# Shaping an antibody Fv against cold shock-like protein CspD

The target, bacterial CspD: MQTGKVKWFNNAKGFGFIIADEGPDEDLFAHYSAIQTDGYKSLKAGQLVKFETTPGPKGVHAVNIVPL

The starting Fv: VH: EVQLVESGGGLVQPGGSLRLSCAASGYTLSNYLMHWVRQAPGKGLEWVGMITPGSGGTRFNPNFKDRFTISADTSKNTAYLQMNSLRAEDTAVYYCATIIEIEILEVYWGQGTLVTVSS VL: DIQMTQSPSSLSASVGDRVTITCKSSQSLDVDEDEFSVLAWYQQKPGKAPKLLIYWTDYLQSGVPSRFSGSGSGTDFTLTISSLQPEDFATYYCQQEYNFAWTFGQGTKVEIK

The site on CspD includes strands bearing the aromatic residues Trp8, Phe15 and Phe29, a short helix from Tyr32 to Ala34, and loops around Lys13, Lys41 and Pro57.

Binder residues are marked HC (heavy chain) or LC (light chain) and numbered sequentially along each chain; unmarked residues are the target's. Every structure and outcome here comes from computation, not from an assay. Each design is compared with the incumbent, the best so far.

## Design 1

The starting Fv has no reliable pose, so the contacts of LC Tyr98 are unknown. Which way, if any, does LC Y98F move binding?

Predicted binding stays about level, and the starting Fv remains the incumbent. The phenylalanine rests against Ala12, and the hydroxyl seems to matter little at this stage.

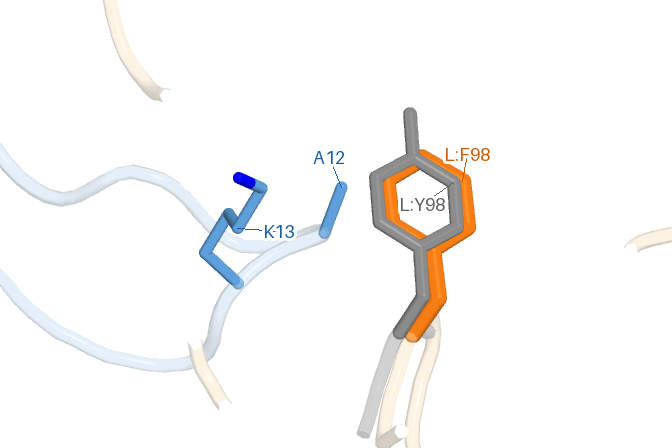
LC Y98F beside Ala12 and Lys13, with the old side chain gray, the new one orange and target residues blue. The close-ups each come from a single predicted structure, whose polar contacts are dashed; the discussion ignores those that don't recur across predictions.

## Design 2

HC Tyr32 likewise has no dependable contacts. Would you expect HC Y32F to loosen the binder's hold?

No, the predicted hold tightens, and the mutation is kept. HC Phe32 packs against Ser33 and Gln36, suggesting that a ring without a hydroxyl settles better beside the helix.

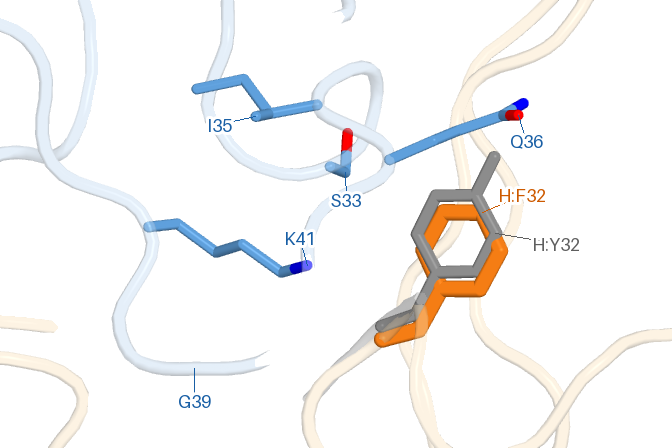
HC Y32F with Ser33, Ile35 and Gln36.

## Design 3

HC Ser55 has a backbone hydrogen bond to Asp38, while HC Leu105 grazes His31 and Ser33. Is HC S55R with HC L105F worth synthesizing for tighter binding?

No, it is predicted to bind worse, so the incumbent stays. The binder can no longer be placed reliably. Added bulk at either position may be responsible, but there are no contacts to confirm this.

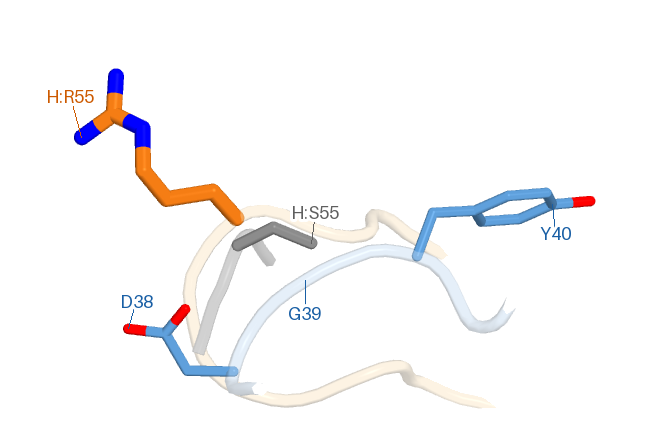
HC S55R with Asp38, Gly39 and Tyr40.

## Design 4

HC Thr52 lies against Tyr40, HC Glu103 brushes Thr54, and LC Asp32 has no lasting partner. LC Phe36 packs against Phe15, Phe29 and Lys58, with a backbone hydrogen bond to Lys13. How does binding respond to HC T52S, HC E103K, LC D32E and LC F36L together?

Predicted binding improves, and all four carry forward. Their own contacts are unchanged, but LC Asp34 now meets Trp8 and hydrogen-bonds to Asn10, while HC Phe32 leaves Ser33. The light-chain loop may sit better, though no single mutation can be credited.

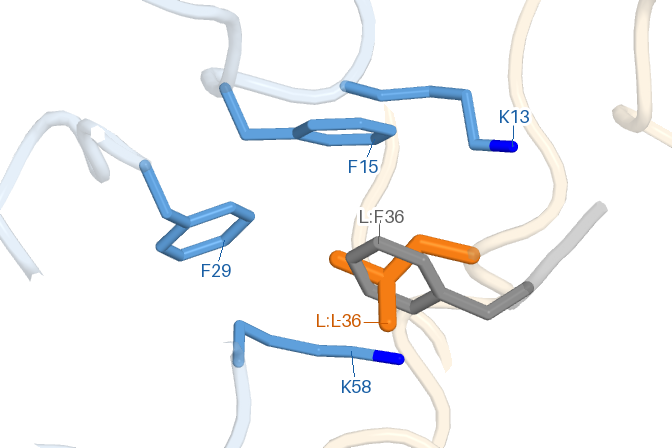
LC F36L among Lys13, Phe15, Phe29 and Lys58.

## Design 5

LC Glu35 makes no consistent contact, and LC Phe100 leans on Tyr32 and Lys41. Would LC E35D with LC F100R loosen the hold?

No, the modelled hold tightens, and both join the incumbent. LC Arg100 still packs against Tyr32 and adds hydrogen bonds to the backbones of Asn11, Tyr40 and Lys41. LC Asp35 stays unengaged, and HC Ser55 loses its Asp38 bond. Arginine's ability to donate bonds to backbone carbonyls is a plausible explanation, although the mutations arrive together.

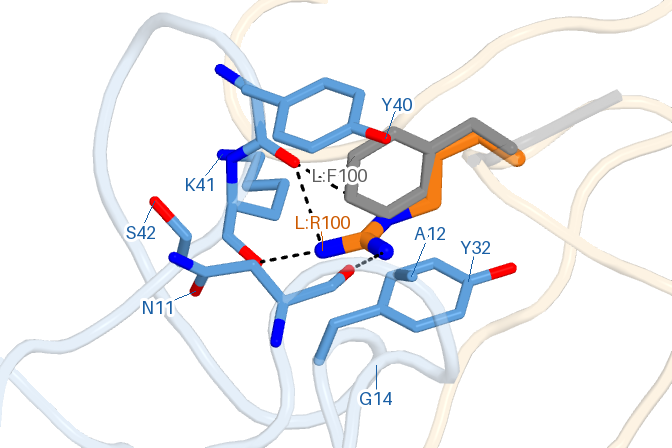
LC F100R with Asn11, Tyr32, Tyr40 and Lys41.

## Design 6

HC Ile102 skims Val63 and Asn64, LC Tyr55 meets Pro57, LC Tyr98 meets Ala12, and LC Arg100 holds the contacts just described. Is a design combining HC I102P, LC Y55V, LC Y98F and LC R100V worth making?

No, computed binding is far worse, and the set is dropped. No trustworthy pose emerges. Valine cannot supply arginine's hydrogen bonds, but lost aromatic packing or a loop constrained by proline could also contribute.

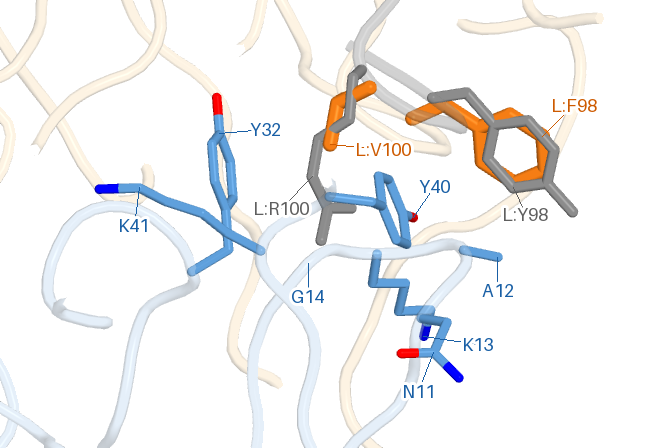
LC R100V and LC Y98F with Asn11, Ala12, Tyr32 and Lys41.

## Design 7

HC Ile99 rests on Ser33, LC Glu33 grazes Trp8, and LC Glu97 packs against and hydrogen-bonds to Tyr32. LC Leu36 contacts Lys13, Phe15, Phe29 and Lys58. Which way do HC I99V, LC E33D, LC L36I and LC E97D take binding?

Predicted binding deteriorates sharply, and the incumbent stands. The pose shifts: LC Ile36 keeps only Phe29, and LC Asp30 and LC Asp34 lose their salt bridges to Lys13. New packing by LC Val31 on the aromatic strands apparently cannot make up for these losses.

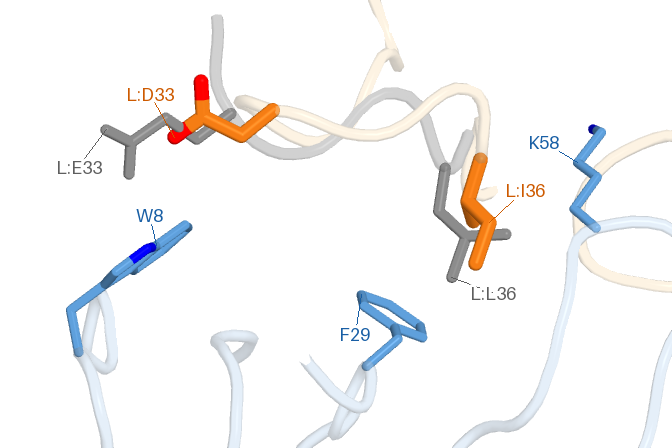
LC L36I and LC E33D with Trp8, Phe29 and Lys58, the old binder overlaid on the new pose.

## Design 8

HC Asn31 makes a backbone hydrogen bond to Lys41, and HC Ser55 lightly contacts Asp38 and Gly39. Would you expect HC N31Y with HC S55G to weaken the hold?

No, it is predicted to strengthen, and both are kept. HC Tyr31 lies against Gln36 and Thr37. Backbone hydrogen bonds now link HC Ser30 to Lys41 and HC Pro53 to Gly39 and Lys41, though HC Leu33 leaves Lys41. The ring's surface, glycine's flexibility or both may help the loops meet.

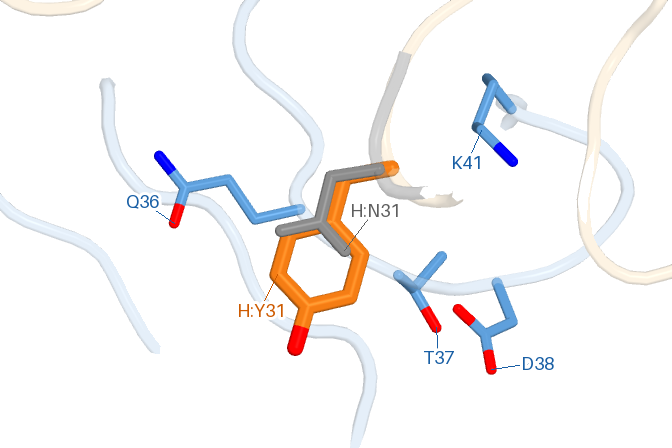
HC N31Y with Gln36, Thr37 and Lys41.

## Design 9

HC Leu33 packs against Tyr32, HC Pro53 bonds to Gly39 and Lys41, and HC Arg59 brushes Tyr40. LC Leu36 engages Lys13, Phe15 and Phe29. Does combining HC L33I, HC P53E, HC R59L and LC L36R merit synthesis?

No, expected binding is much worse, and none is retained. LC Arg36 finds no stable partner, HC Glu53 lacks the Lys41 bond, and HC Phe32 loses Ser33 and Gln36. A positive charge probably suits the lysine-flanked aromatic patch poorly, but both chains lose contacts.

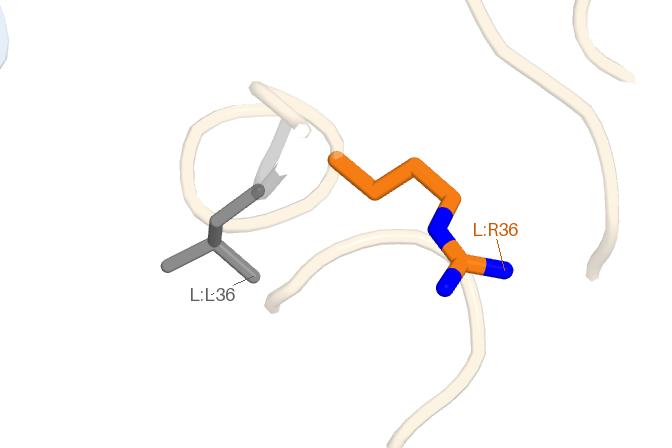
LC L36R, the old binder overlaid on the new pose, with no target residue near enough to draw.

## Design 10

HC Ile99 sits against Tyr32 and Ser33. What does HC I99L do to binding?

Predicted binding deteriorates greatly, so isoleucine stays. Leucine keeps Ser33 but loses Tyr32, and the bond from HC Pro53 to Lys41 disappears. Since the side chains are isomers, shape is the likely cause: isoleucine branches closer to the backbone.

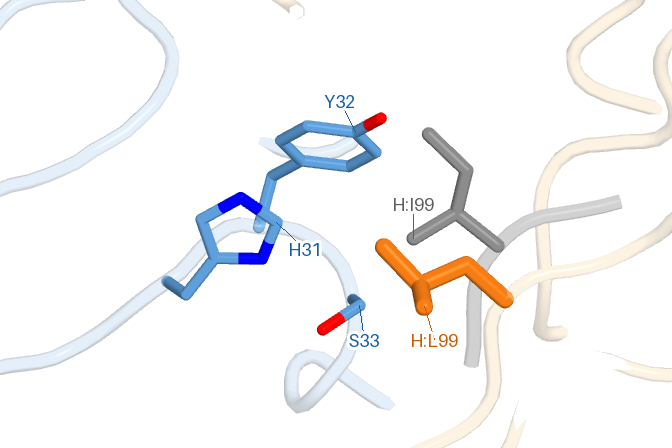
HC I99L with His31, Tyr32 and Ser33.

## Design 11

HC Phe32 touches Ser33 and Gln36, and LC Val38 rests on Lys13. Would HC F32Y with LC V38I loosen the hold?

Yes, the modelled hold loosens drastically, and neither is kept. In a different pose, HC Tyr32 meets Ser33, Ala34 and Val63, while LC Ile38 only skims Ala12, Lys13 and Tyr32. Either enlargement might displace the binder.

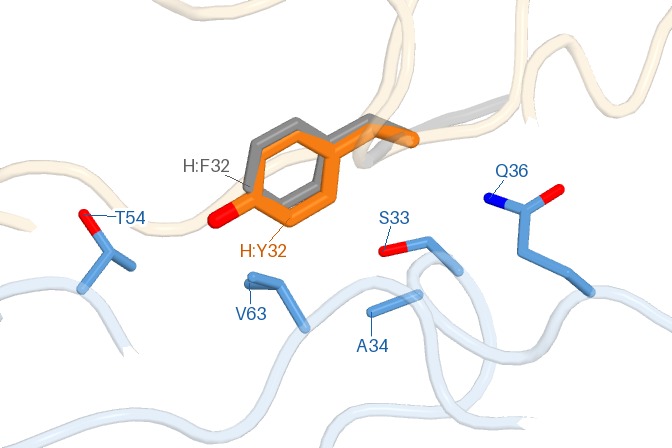
HC F32Y with Ser33, Ala34 and Val63, the old binder overlaid on the new pose.

## Design 12

Is HC F32Y alone, changing only the ring that lies on Ser33 and Gln36, worth synthesizing?

No, it is predicted to bind worse, and phenylalanine stays. Tyrosine retains Ser33 and hydrogen-bonds to Gln36, but HC Pro53 loses its bonds to Gly39 and Lys41. Accommodating the hydroxyl seems to cost more than the new bond returns.

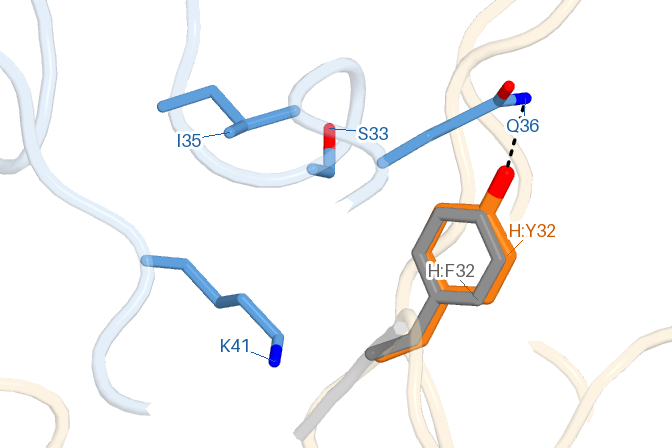
HC F32Y with Ser33, Gln36 and Lys41.

## Design 13

HC Tyr31 covers Gln36 and Thr37, next to HC Phe32 on Ser33 and Gln36. In which direction do HC Y31R and HC F32Y move binding?

Computed binding deteriorates, leaving the incumbent in place. Both positions trade packing for hydrogen bonds to Gln36, the arginine through that residue's backbone. HC Pro53 loses Lys41, and LC Asp30 loses its Lys13 salt bridge. Polar contacts appear a poor substitute for ring packing here.

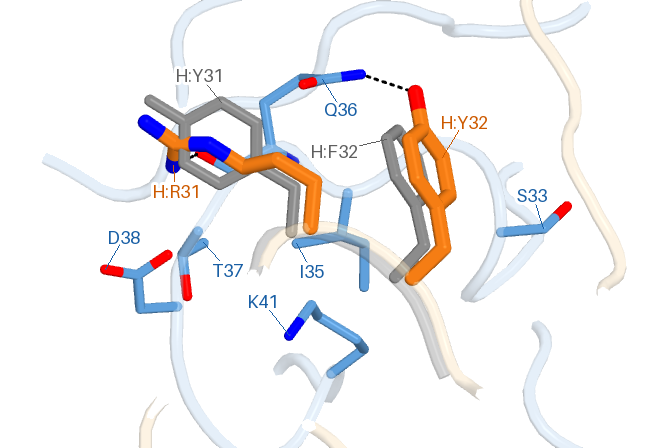
HC Y31R and HC F32Y with Ser33, Gln36 and Thr37.

## Design 14

LC Arg100 hydrogen-bonds to Asn11 and the Lys41 backbone while lying against Tyr32. Would you expect LC R100L to loosen the hold?

Yes, the predicted hold loosens, so arginine remains. Leucine preserves only the Tyr32 packing. Lys41 also loses bonds to HC Ser30 and HC Pro53, while gaining one to HC Tyr31. Arginine's polar tip therefore seems to add something that packing cannot.

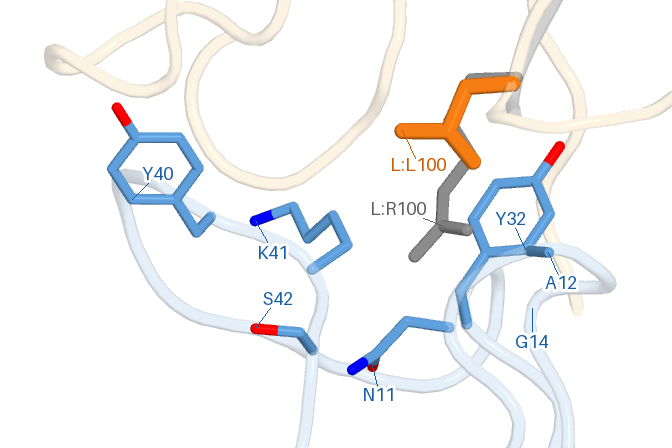
LC R100L with Asn11, Tyr32 and Lys41.

## Design 15

HC Tyr31 rests on Gln36 and Thr37, and HC Leu33 on Tyr32. Is HC Y31R with HC L33Y worth making for tighter binding?

No, predicted binding is far worse, and both are discarded. HC Arg31 bonds to Gln36 and Lys41, while HC Tyr33 contacts Tyr32, Tyr40 and Lys41. However, HC Phe32 loses its packing and HC Ser30 its Lys41 bond, suggesting that the new residues unseat their neighbours.

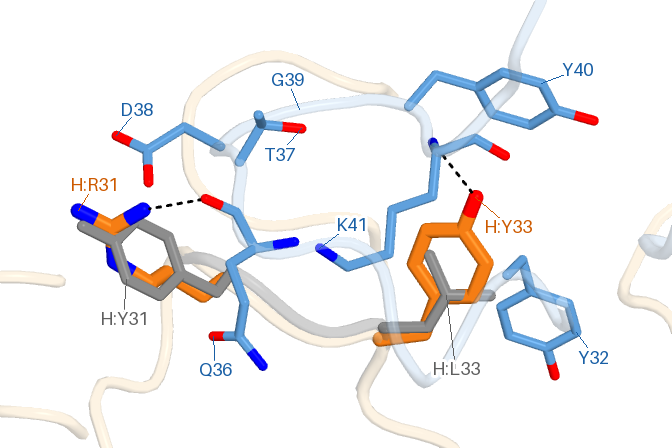
HC Y31R and HC L33Y with Tyr32, Gln36, Tyr40 and Lys41.

## Design 16

HC Leu33 touches Tyr32. HC Glu101 packs against Ser33, Ala34 and Val63, and hydrogen-bonds to His61 and the Ser33 backbone. How does binding change with HC L33Y and HC E101L?

Modelled binding deteriorates steeply, and the incumbent holds. HC Leu101 keeps the packing but neither bond. HC Tyr33 again reaches Lys41, and HC Phe32 again loses Ser33. Lost polar contacts and crowding by tyrosine are both plausible causes.

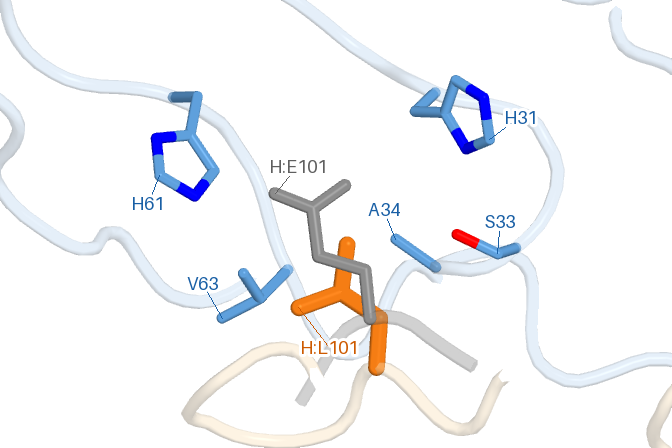
HC E101L with Ser33, Ala34, His61 and Val63.

## What CspD wants from a binder

Design 8 is the best overall, with far better predicted binding than the start and a moderately confident interface. It carries HC N31Y, Y32F, T52S, S55G and E103K, plus LC D32E, E35D, F36L and F100R.

Its sequence: VH: EVQLVESGGGLVQPGGSLRLSCAASGYTLSYFLMHWVRQAPGKGLEWVGMISPGGGGTRFNPNFKDRFTISADTSKNTAYLQMNSLRAEDTAVYYCATIIEIKILEVYWGQGTLVTVSS VL: DIQMTQSPSSLSASVGDRVTITCKSSQSLDVEEDDLSVLAWYQQKPGKAPKLLIYWTDYLQSGVPSRFSGSGSGTDFTLTISSLQPEDFATYYCQQEYNRAWTFGQGTKVEIK

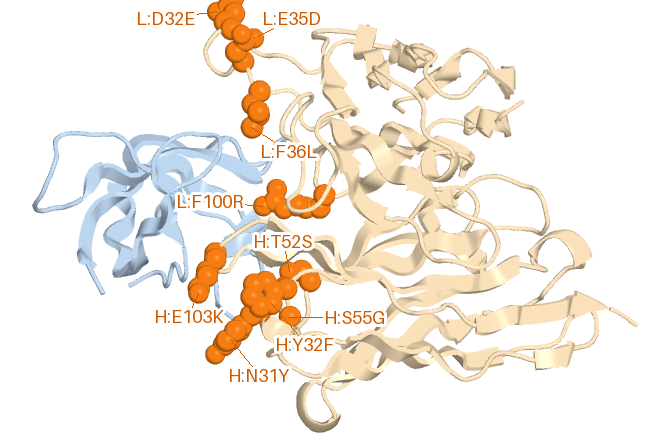
The final complex, with the target pale blue, the binder pale orange and side chains that differ from the start as orange spheres.

The predictions most clearly favor three residues, each tested alone: HC Phe32, a plain aromatic ring against Ser33 and Gln36; HC Ile99, a beta-branched hydrophobe against the helix; and LC Arg100, a long hydrogen-bond donor reaching Asn11 and Lys41.

On the weaker evidence of combined mutations, they favor an aromatic HC Tyr31 over Gln36 and Thr37, a modest-sized HC Leu33 on Tyr32, a polar HC Glu101 near His61, and a nonpolar LC Leu36 on Phe15 and Phe29. The modelled interface also draws on acidic LC Asp30 and LC Asp34 around Lys13, on aromatic LC Tyr55, LC Trp56 and LC Tyr59 around Pro57, and on backbone bonds from HC Pro53 to Gly39 and Lys41.

The predictions argue against tyrosine at HC 32, leucine at HC 99 and purely hydrophobic residues at LC 100. More tentatively, they disfavor arginine at HC 31 or LC 36 and tyrosine at HC 33. They also discourage gaining a local hydrogen bond at the expense of neighbouring contacts.